The binder covers a mostly helical surface of the DUF484 domain-containing protein from Cereibacter changlensis, where leucines lie beside a short loop and a row of acidic side chains. The binder is a nanobody of 119 residues, numbered sequentially along its chain rather than by an antibody scheme.

Target sequence: MQDNEEIRDRLRSTLGEIPTALLPLIERHQDNLRLLVETLNRAGHPPDVVRESVRDLMAAHENDILAALDGMESK

Starting nanobody: QVQLVESGGGLVQAGGSLRLSCAASGSISRIIVSGWYRQAPGKQRELVAAIVSNGYIYYADSVKGRFTISRDNAKNTVYLQMNSLKPGDTAVYYCNLLALGKSRVQLYWGQGTQVTVSS

Predicted starting complex, target first:
């Protein structure tokens, strides 16, 4: 049977992998949000197009995080 | 690499109609905004219409009620139906896509299609 030390090490690795896997997604999302707003403003889009585009990007980010969490679950 | 191919431009008499198409090819993970811009000689490029992936649609005041933007996601194609055309609509029309690529947001432009409206 697995001992408690091995179980703790696997949990610690899993928790580290989850935060580590999420950090690049979070940083990329923040960079993409800034770039999206800057790009649309420079291209002359009105505020309502920018706002709705931000809503769409945030929804995609949420799905990416949920997919990353699901991927970690099976392994 | 994403490539945009525009079609449907040409010469038309005032009051006529044209339908522009913009087909996207290549690896695209998510299109966020599709738009049609136009640039007449000596003028700055202006946004004519845009469609956000969530269904929000924008039209410039000068084309509202005459132009209709639409999208076919299965074909990665955006359309601009232009009705009741006026000589002032004469321009090179460009489509663009703002998309989430593999790691970053990217803006892609087509090469443009000429629309000429004669009096």
């Amino acid at each position: 049977m697995q001992d408690n030390e091995e179980i703790r090490d696997r949990l610690r690795s899993t928790l580290g992998e989850i935060p580590t896997a999420l950090l690049p997604l979070i940083e990329r999302h923040q960079d993409n949000l800034r770039l999206l707003v800057e790009t649309l403003n420079r291209a002359g889009h009105p505020p309502d197009v920018v706002r709705e585009s931000v809503r769409d990007l945030m929804a995609a980010h949420e799905n990416d995080i949920l997919a990353a969490l699901d991927g970690m679950e099976s392994k | 690499q994403v490539q945009l191919v525009e079609s449907g431009g040409g010469l038309v008499q005032a009051g006529g109609s044209l339908r522009l198409s913009c087909a996207a090819s290549g690896s695209i993970s998510r299109i966020i905004v599709s738009g049609w811009y136009r640039q007449a000689p000596g003028k700055q490029r202006e946004l004519v219409a845009a469609i956000v992936s969530n269904g929000y649609i924008y039209y410039a005041d000068s084309v509202k009620g005459r132009f209709t933007i639409s999208r076919d996601n299965a074909k990665n194609t955006v359309y601009l139906q232009m009705n009741s055309l006026k000589p002032g609509d004469t321009a090179v029309y460009y489509c663009n896509l703002l998309a989430l690529g593999k790691s970053r947001v990217q803006l892609y432009w087509g090469q443009g299609t000429q629309v000429t409206v004669s009096s």

At the start, the binder's CDR3 lay along the target's Asn32, Leu35, Leu36, Thr39 and Leu40. CDR1 reached the target's Leu36, Leu40, Ser53, Asp56 and Ala60, while CDR2 covered the stretch from Pro46 to Asp56. The framework residues Tyr37 and Leu47 met the target's His45.

All structures here were modeled, and the effects on binding are computed estimates that no experiment has tested. Each step made one or more swaps in the reference, the best design up to that point.

## Step 1: positions 52, 98, 103 and 104

With leucine in place of Val52, tyrosine in place of Leu98, arginine in place of Ser103 and tyrosine in place of Arg104, predicted affinity fell sharply. No reliable complex emerged. Leu98 had rested against the target's Leu36, Thr39 and Leu40, where a ring may not fit, and Arg103 may have been repelled by the target's Arg28. No single swap could be blamed.

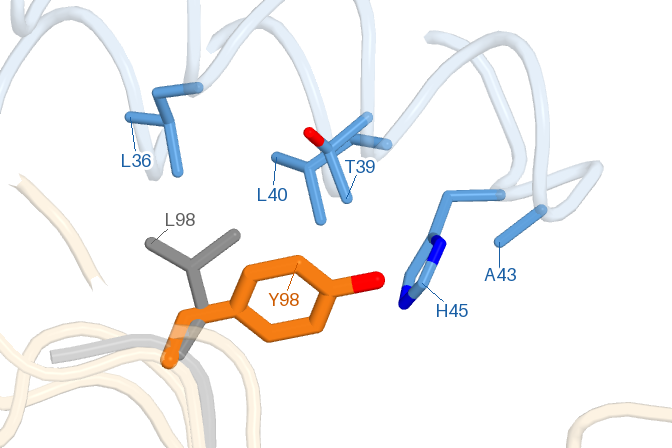
Tyrosine in place of Leu98 near the target's Leu36, Thr39 and Leu40, with the old side chain gray, the new one orange and target residues blue. In every panel, a dashed line is a polar contact in that particular model; a bond that most other predictions lack is treated as absent in the text.

## Step 2: positions 33, 50, 100 and 105

Leucine in place of Val33, serine in place of Ala50, glutamine in place of Leu100 and phenylalanine in place of Val105 came out behind in the prediction. The binder's placement became uncertain. Val33 had touched the target's Leu40, and Val105 its Asn32, Leu35 and Leu36, so enlarging them may have crowded the interface. The other two residues had made only marginal contact.

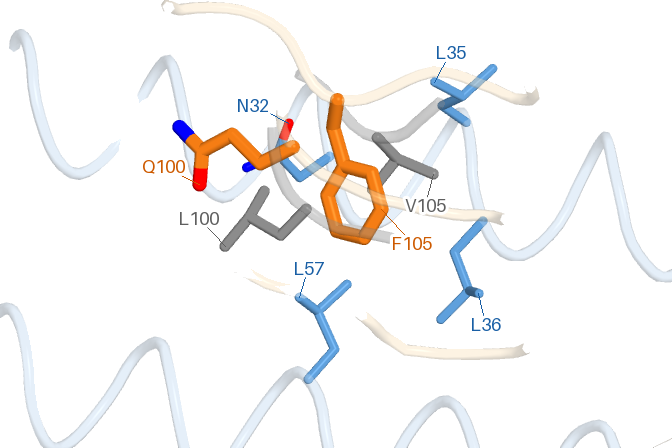
Phenylalanine in place of Val105 and glutamine in place of Leu100, with the target's Asn32, Leu35, Leu36 and Leu57.

## Step 3: positions 50, 56, 103 and 105

Arginine in place of Ala50, leucine in place of Tyr56, asparagine in place of Ser103 and proline in place of Val105 underperformed badly in silico. The model found no dependable arrangement. Tyr56 had hydrogen-bonded to the target's Asp48, and the backbone of Val105 to its Asn32. Leucine has no polar side chain and proline no backbone NH, so both bonds may have been at risk.

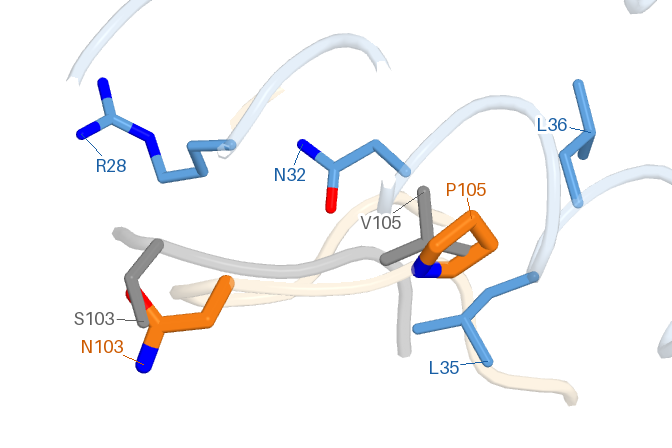
Proline in place of Val105 and asparagine in place of Ser103, with the target's Arg28, Asn32, Leu35 and Leu36.

## Step 4: positions 54, 56, 103 and 105

Glycine in place of Asn54, serine in place of Tyr56, aspartate in place of Ser103 and leucine in place of Val105 made predicted binding much stronger. All four were carried forward in the new reference.

Where Ser103 had only grazed the target, Asp103 formed a salt bridge with its Arg28 and a backbone hydrogen bond to its Asn32. Leu105 kept the valine's contacts with a longer side chain. In CDR2, Gly54 traded the asparagine's bond to the target's Glu52 for a backbone bond to its Asp56. Ser56 gave up the tyrosine's contacts with the target's Asp48 and Val49 but hydrogen-bonded to Glu52. The new charge pair and a closer-fitting CDR2 plausibly outweighed a lost salt bridge between the binder's Arg30 and the target's Asp56, though no swap was isolated.

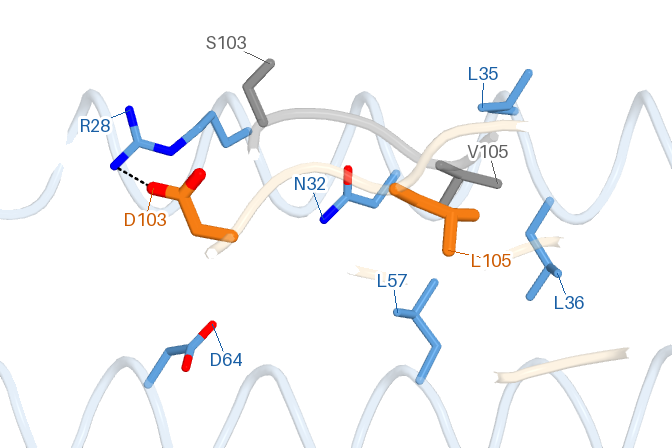
Leucine in place of Val105 and aspartate in place of Ser103, with the target's Arg28, Asn32, Leu35 and Leu36.

## Step 5: position 105

Tyrosine in place of Leu105 left the design far less likely to bind, by the model. The leucine had nestled against the target's Asn32, Leu35 and Leu36, and this swap alone was enough to lose a credible complex. A rigid ring with a polar tip probably does not fit there.

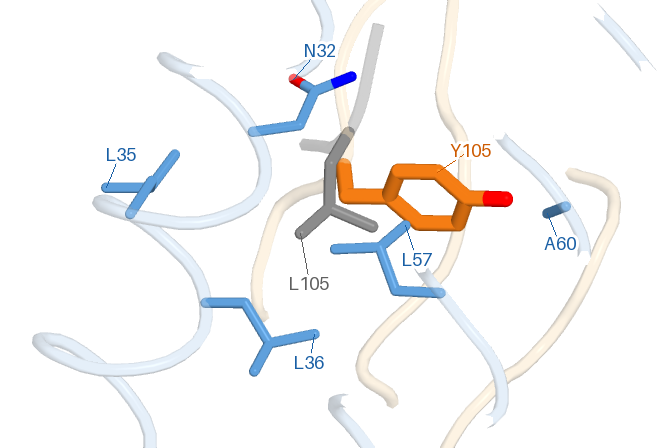
Tyrosine in place of Leu105, with the target's Asn32, Leu35, Leu36 and Leu57.

## Step 6: position 100

Predicted affinity fell with phenylalanine in place of Leu100. The ring kept the leucine's contact with the target's Leu57 and also reached its Ala60, but the binder's Gly55 and Ser56 lost their hydrogen bonds to the target's Glu52. Extra bulk in CDR3 may have shifted the binder at the expense of CDR2.

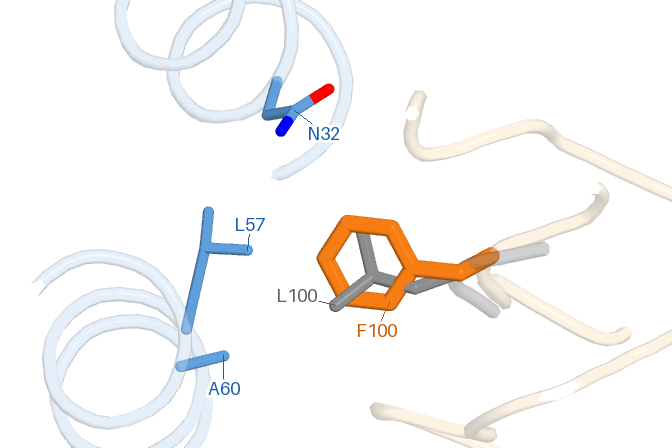
Phenylalanine in place of Leu100, with the target's Asn32, Leu57 and Ala60.

## Step 7: position 31

Phenylalanine in place of Ile31 outperformed the reference in silico and was kept. Neither side chain in this CDR1 position touched the target consistently. Elsewhere, the binder's Arg104 no longer had its charge close to the target's Arg28, while Leu98 lost contact with the target's Leu36. An indirect effect on loop shape is possible, but the contacts did not settle the cause.

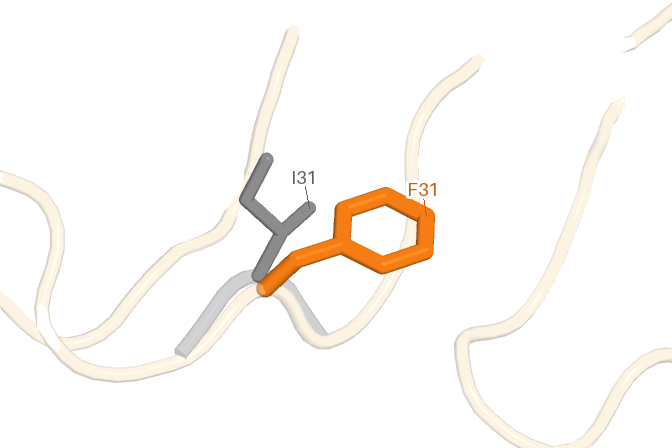
Phenylalanine in place of Ile31, with no target residue near enough to be drawn.

## Step 8: position 58

Glycine in place of Tyr58 left predicted binding about level, and the tyrosine stayed. Its ring had leaned on the target's Pro46, whereas glycine only brushed Pro46 and Val49. The aromatic contact at this edge of CDR2 therefore seemed dispensable.

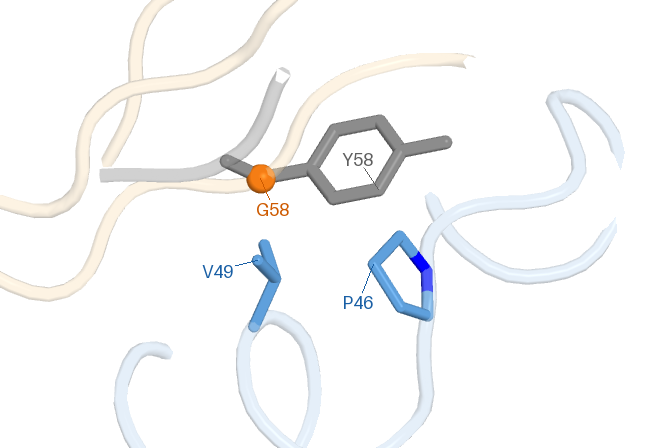
Glycine in place of Tyr58, with the target's Pro46 and Val49.

## Step 9: positions 30, 58, 98 and 104

Tyrosine in place of Arg30, glutamine in place of Tyr58, isoleucine in place of Leu98 and threonine in place of Arg104 came out far behind in the prediction. Tyr30 still met the target's Ala60, and Gln58 touched its Val49 instead of Pro46. Ile98 kept the target's Leu40 but exchanged Leu35 and Thr39 for Leu36, while Thr104 lost the arginine's salt bridge to the target's Asp31. The binder's Val33 also left the target's Leu40. Altered packing and the lost charge pair may both have contributed.

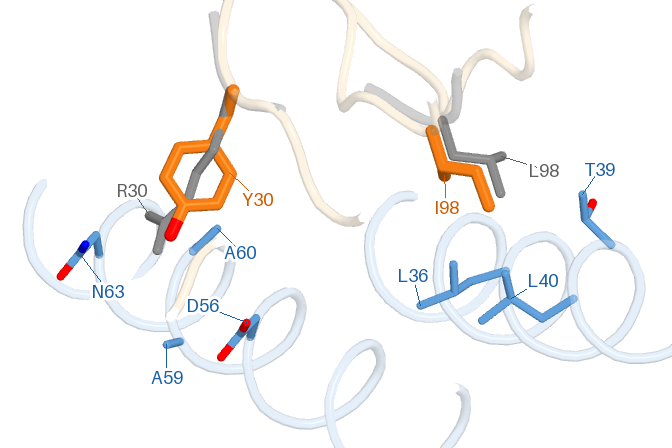
Isoleucine in place of Leu98 and tyrosine in place of Arg30, with the target's Leu36, Thr39, Leu40 and Ala60.

## Step 10: positions 34, 101 and 107

Predicted affinity rose with isoleucine in place of Ser34, aspartate in place of Gly101 and glutamate in place of Leu107, and this design became the reference. Positions 34 and 101 had no lasting target contact before or after, and Glu107 only skimmed the target's Thr39, on which the leucine had rested. The binder's Arg30 moved from the target's Ala60 into a salt bridge with its Asp64. However, Arg104 lost its bridge to the target's Asp31 and again approached the positive Arg28, so the contacts offered no clear explanation.

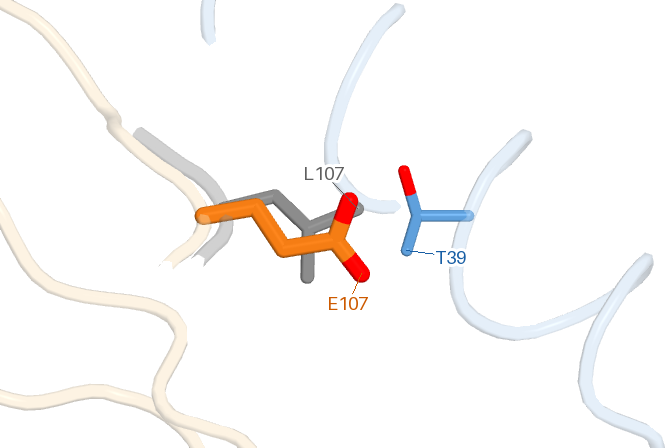
Glutamate in place of Leu107, with the target's Thr39.

## Step 11: position 58

With proline in place of Tyr58, predicted binding was much weaker. Proline kept contact with the target's Val49 but not Pro46, and the binder's Ile32 and Val52 lost the target's Leu36 and Ser53, respectively. Since glycine had been tolerated here, the likelier cause was proline's constraint on the backbone rather than the missing ring.

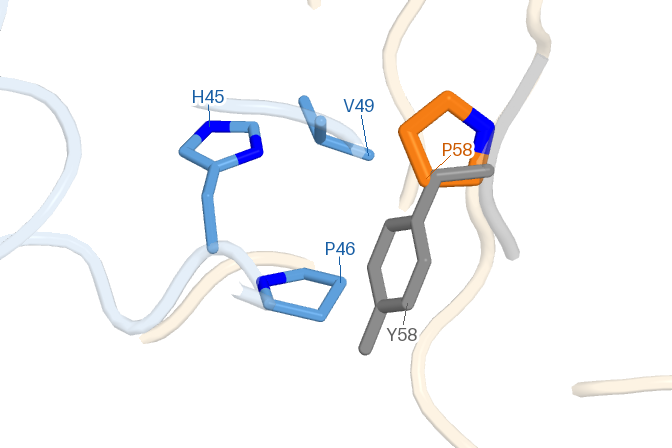
Proline in place of Tyr58, with the target's His45, Pro46 and Val49.

## Step 12: positions 30, 32, 56 and 103

Leucine in place of Arg30, phenylalanine in place of Ile32, glutamate in place of Ser56 and leucine in place of Asp103 underperformed by a wide margin in silico. The two leucines removed the salt bridges to the target's Asp64 and Arg28, and Glu56 made little contact. Phe32 added the target's Asp56 to the isoleucine's partners, but the binder's Gly54 lost its bond to that residue. New nonpolar contacts apparently could not make up for the polar ones lost.

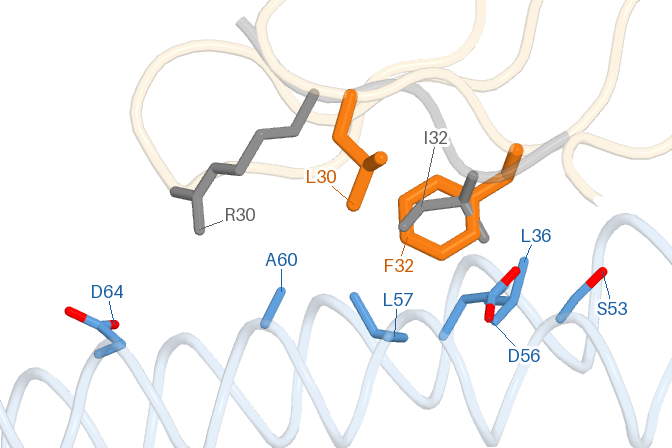
Phenylalanine in place of Ile32 and leucine in place of Arg30, with the target's Leu36, Ser53, Asp56, Leu57 and Asp64.

## Step 13: positions 32, 54 and 105

Phenylalanine in place of Ile32, asparagine in place of Gly54 and serine in place of Leu105 made the design much less likely to bind, by the model. No trustworthy pose remained. Ile32 had fitted among the target's Leu36, Ser53 and Leu57, where a ring may be too large, and small, polar serine could hardly cover the target's Leu35 and Leu36. Asn54 had been compatible with the starting complex, making it a weaker suspect.

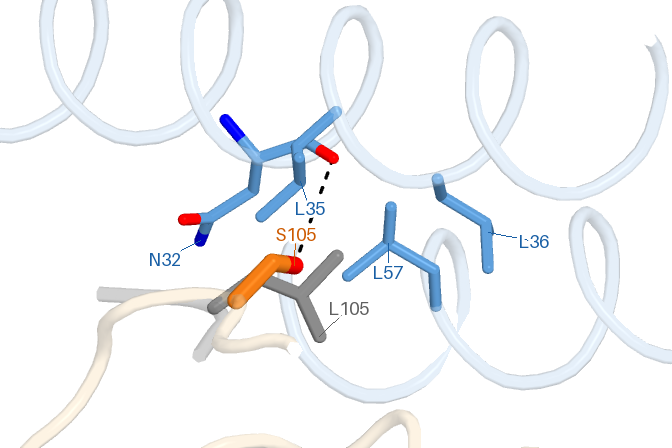
Serine in place of Leu105, with the target's Asn32, Leu35, Leu36 and Leu57.

## Step 14: position 52

Aspartate in place of Val52 came out behind in the prediction. The valine had lain against the target's Glu52 and Ser53, whereas aspartate lost that packing and put a negative charge beside Glu52. Repulsion probably displaced the binder, since its Ile32 also left the target's Leu36 and Leu57.

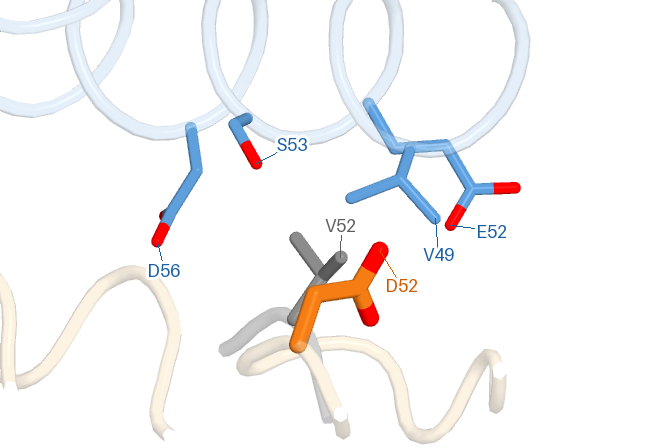
Aspartate in place of Val52, with the target's Val49, Glu52, Ser53 and Asp56.

## Step 15: positions 58, 104 and 107

Tryptophan in place of Tyr58, tyrosine in place of Arg104 and threonine in place of Glu107 brought a steep fall in predicted affinity. Trp58 kept the target's Pro46 and Val49, Tyr104 touched its Arg28 without repelling it, and Thr107 made no regular contact. These modest local changes explained little. More telling, perhaps, the target's Asp64 lost its bridge to the binder's Arg30 and gained the like-charged Asp103 as a neighbor.

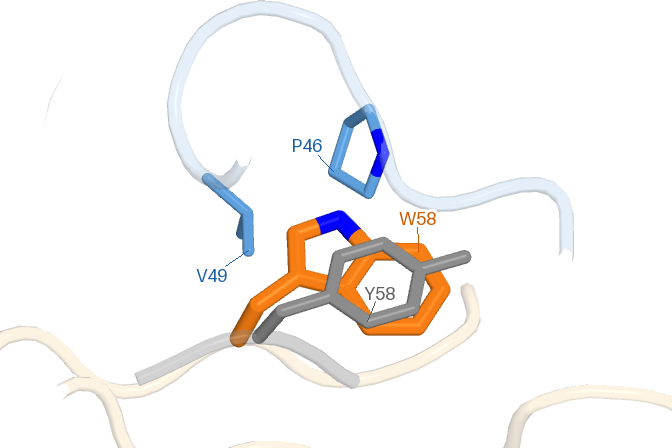
Tryptophan in place of Tyr58, with the target's Pro46 and Val49.

## Step 16: position 105

Predicted binding was far weaker with glycine in place of Leu105, and the model could not place the binder with confidence. Glycine could in principle still make the backbone bond to the target's Asn32, but had no side chain to cover Leu35 and Leu36. Together with the tyrosine result, this suggested a site that needs filling but has limited room.

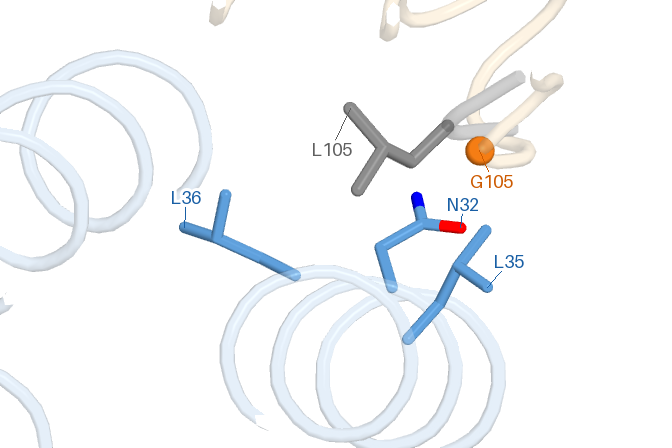
Glycine in place of Leu105, with the target's Asn32, Leu35 and Leu36.

## Step 17: positions 32, 50, 54 and 56

Proline in place of Ile32, arginine in place of Ala50, aspartate in place of Gly54 and phenylalanine in place of Ser56 heavily underperformed in silico. Pro32 lost all the isoleucine's contacts, and the binder's Phe31 took over some of them, suggesting a rearranged CDR1. Asp54 replaced a backbone bond with a negative charge near the target's Glu52 and Asp56. Arg50 gained a hydrogen bond to the target's His45, and Phe56 met its Val49 and Glu52, but these apparently did not compensate.

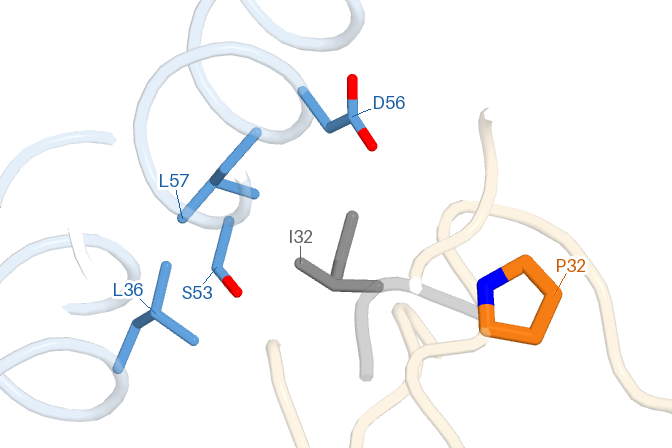
Proline in place of Ile32, with the target's Leu36, Ser53, Asp56 and Leu57.

## Step 18: positions 54, 98, 103 and 105

Leucine in place of Gly54, tryptophan in place of Leu98, asparagine in place of Asp103 and methionine in place of Leu105 finished far behind in the prediction. Leu54 touched the target's Glu52, Arg55 and Asp56 but lost the backbone bond, and neutral Asn103 could not keep the salt bridge to the target's Arg28. Trp98 moved off the target's Leu40 onto Leu35 and Leu36, while Met105 left those two leucines for Leu57. The tryptophan may have displaced its neighbor, though any of the swaps could have contributed.

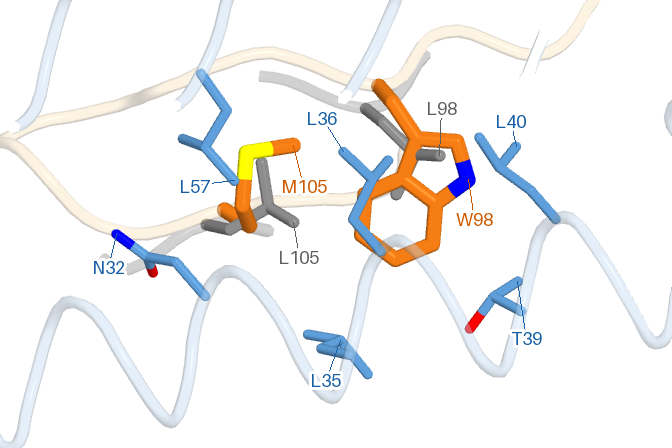
Methionine in place of Leu105 and tryptophan in place of Leu98, with the target's Leu35, Leu36, Thr39, Leu40 and Leu57.

## Step 19: position 54

With aspartate in place of Gly54, predicted affinity dropped sharply. The backbone bond to the target's Asp56 disappeared, and the new carboxylate sat near its Glu52. The binder's Arg30 also lost its bridge to the target's Asp64. Charge repulsion was the likely cause, perhaps compounded by losing glycine's flexibility.

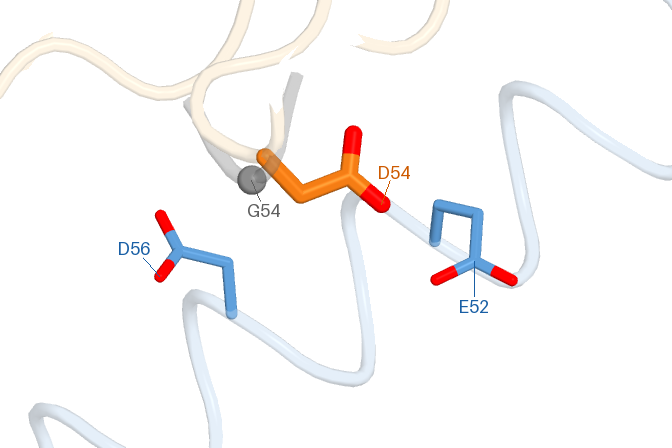
Aspartate in place of Gly54, with the target's Glu52 and Asp56.

## What this target wants

The best design came from step 10. It carried Phe31, Ile34, Gly54, Ser56, Asp101, Asp103, Leu105 and Glu107, had a confidently modeled interface, and came out far ahead of the start in the prediction.

Final nanobody: QVQLVESGGGLVQAGGSLRLSCAASGSISRFIVIGWYRQAPGKQRELVAAIVSGGSIYYADSVKGRFTISRDNAKNTVYLQMNSLKPGDTAVYYCNLLALDKDRLQEYWGQGTQVTVSS

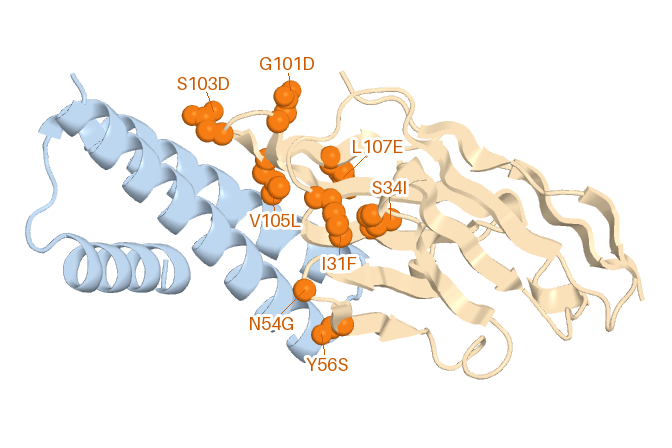
The whole final complex, with the target pale blue, the binder pale orange and side chains that differ from the start as orange spheres.

The predictions favor medium-sized aliphatic side chains over the target's leucines. The clearest case is binder position 105, where leucine covers the target's Leu35 and Leu36 and bonds through its backbone to Asn32, and where both tyrosine and glycine were strongly disfavored. The binder's Ile32, Val33, Leu98 and Leu100 complete the cover over the target's Leu36, Thr39, Leu40 and Leu57. Every design with an aromatic ring at 32, 98, 100 or 105 fell behind, although only 100 and 105 were tested alone.

Around this core, the predictions favor complementary charges: aspartate at binder position 103 for the target's Arg28, and arginine at 30 for its Asp64, though neither was tested singly. Facing the target's Glu52 and Asp56, they favor small, neutral CDR2 residues, namely Val52, the hydrogen-bonding Ser53 and Gly54. The framework's Tyr37 and Leu47 meet the target's His45 and were never varied, while position 58 can do without its ring. The main things to avoid, by the model, are aspartate at 52 or 54, proline at 58, and a side chain at 105 much larger or smaller than leucine.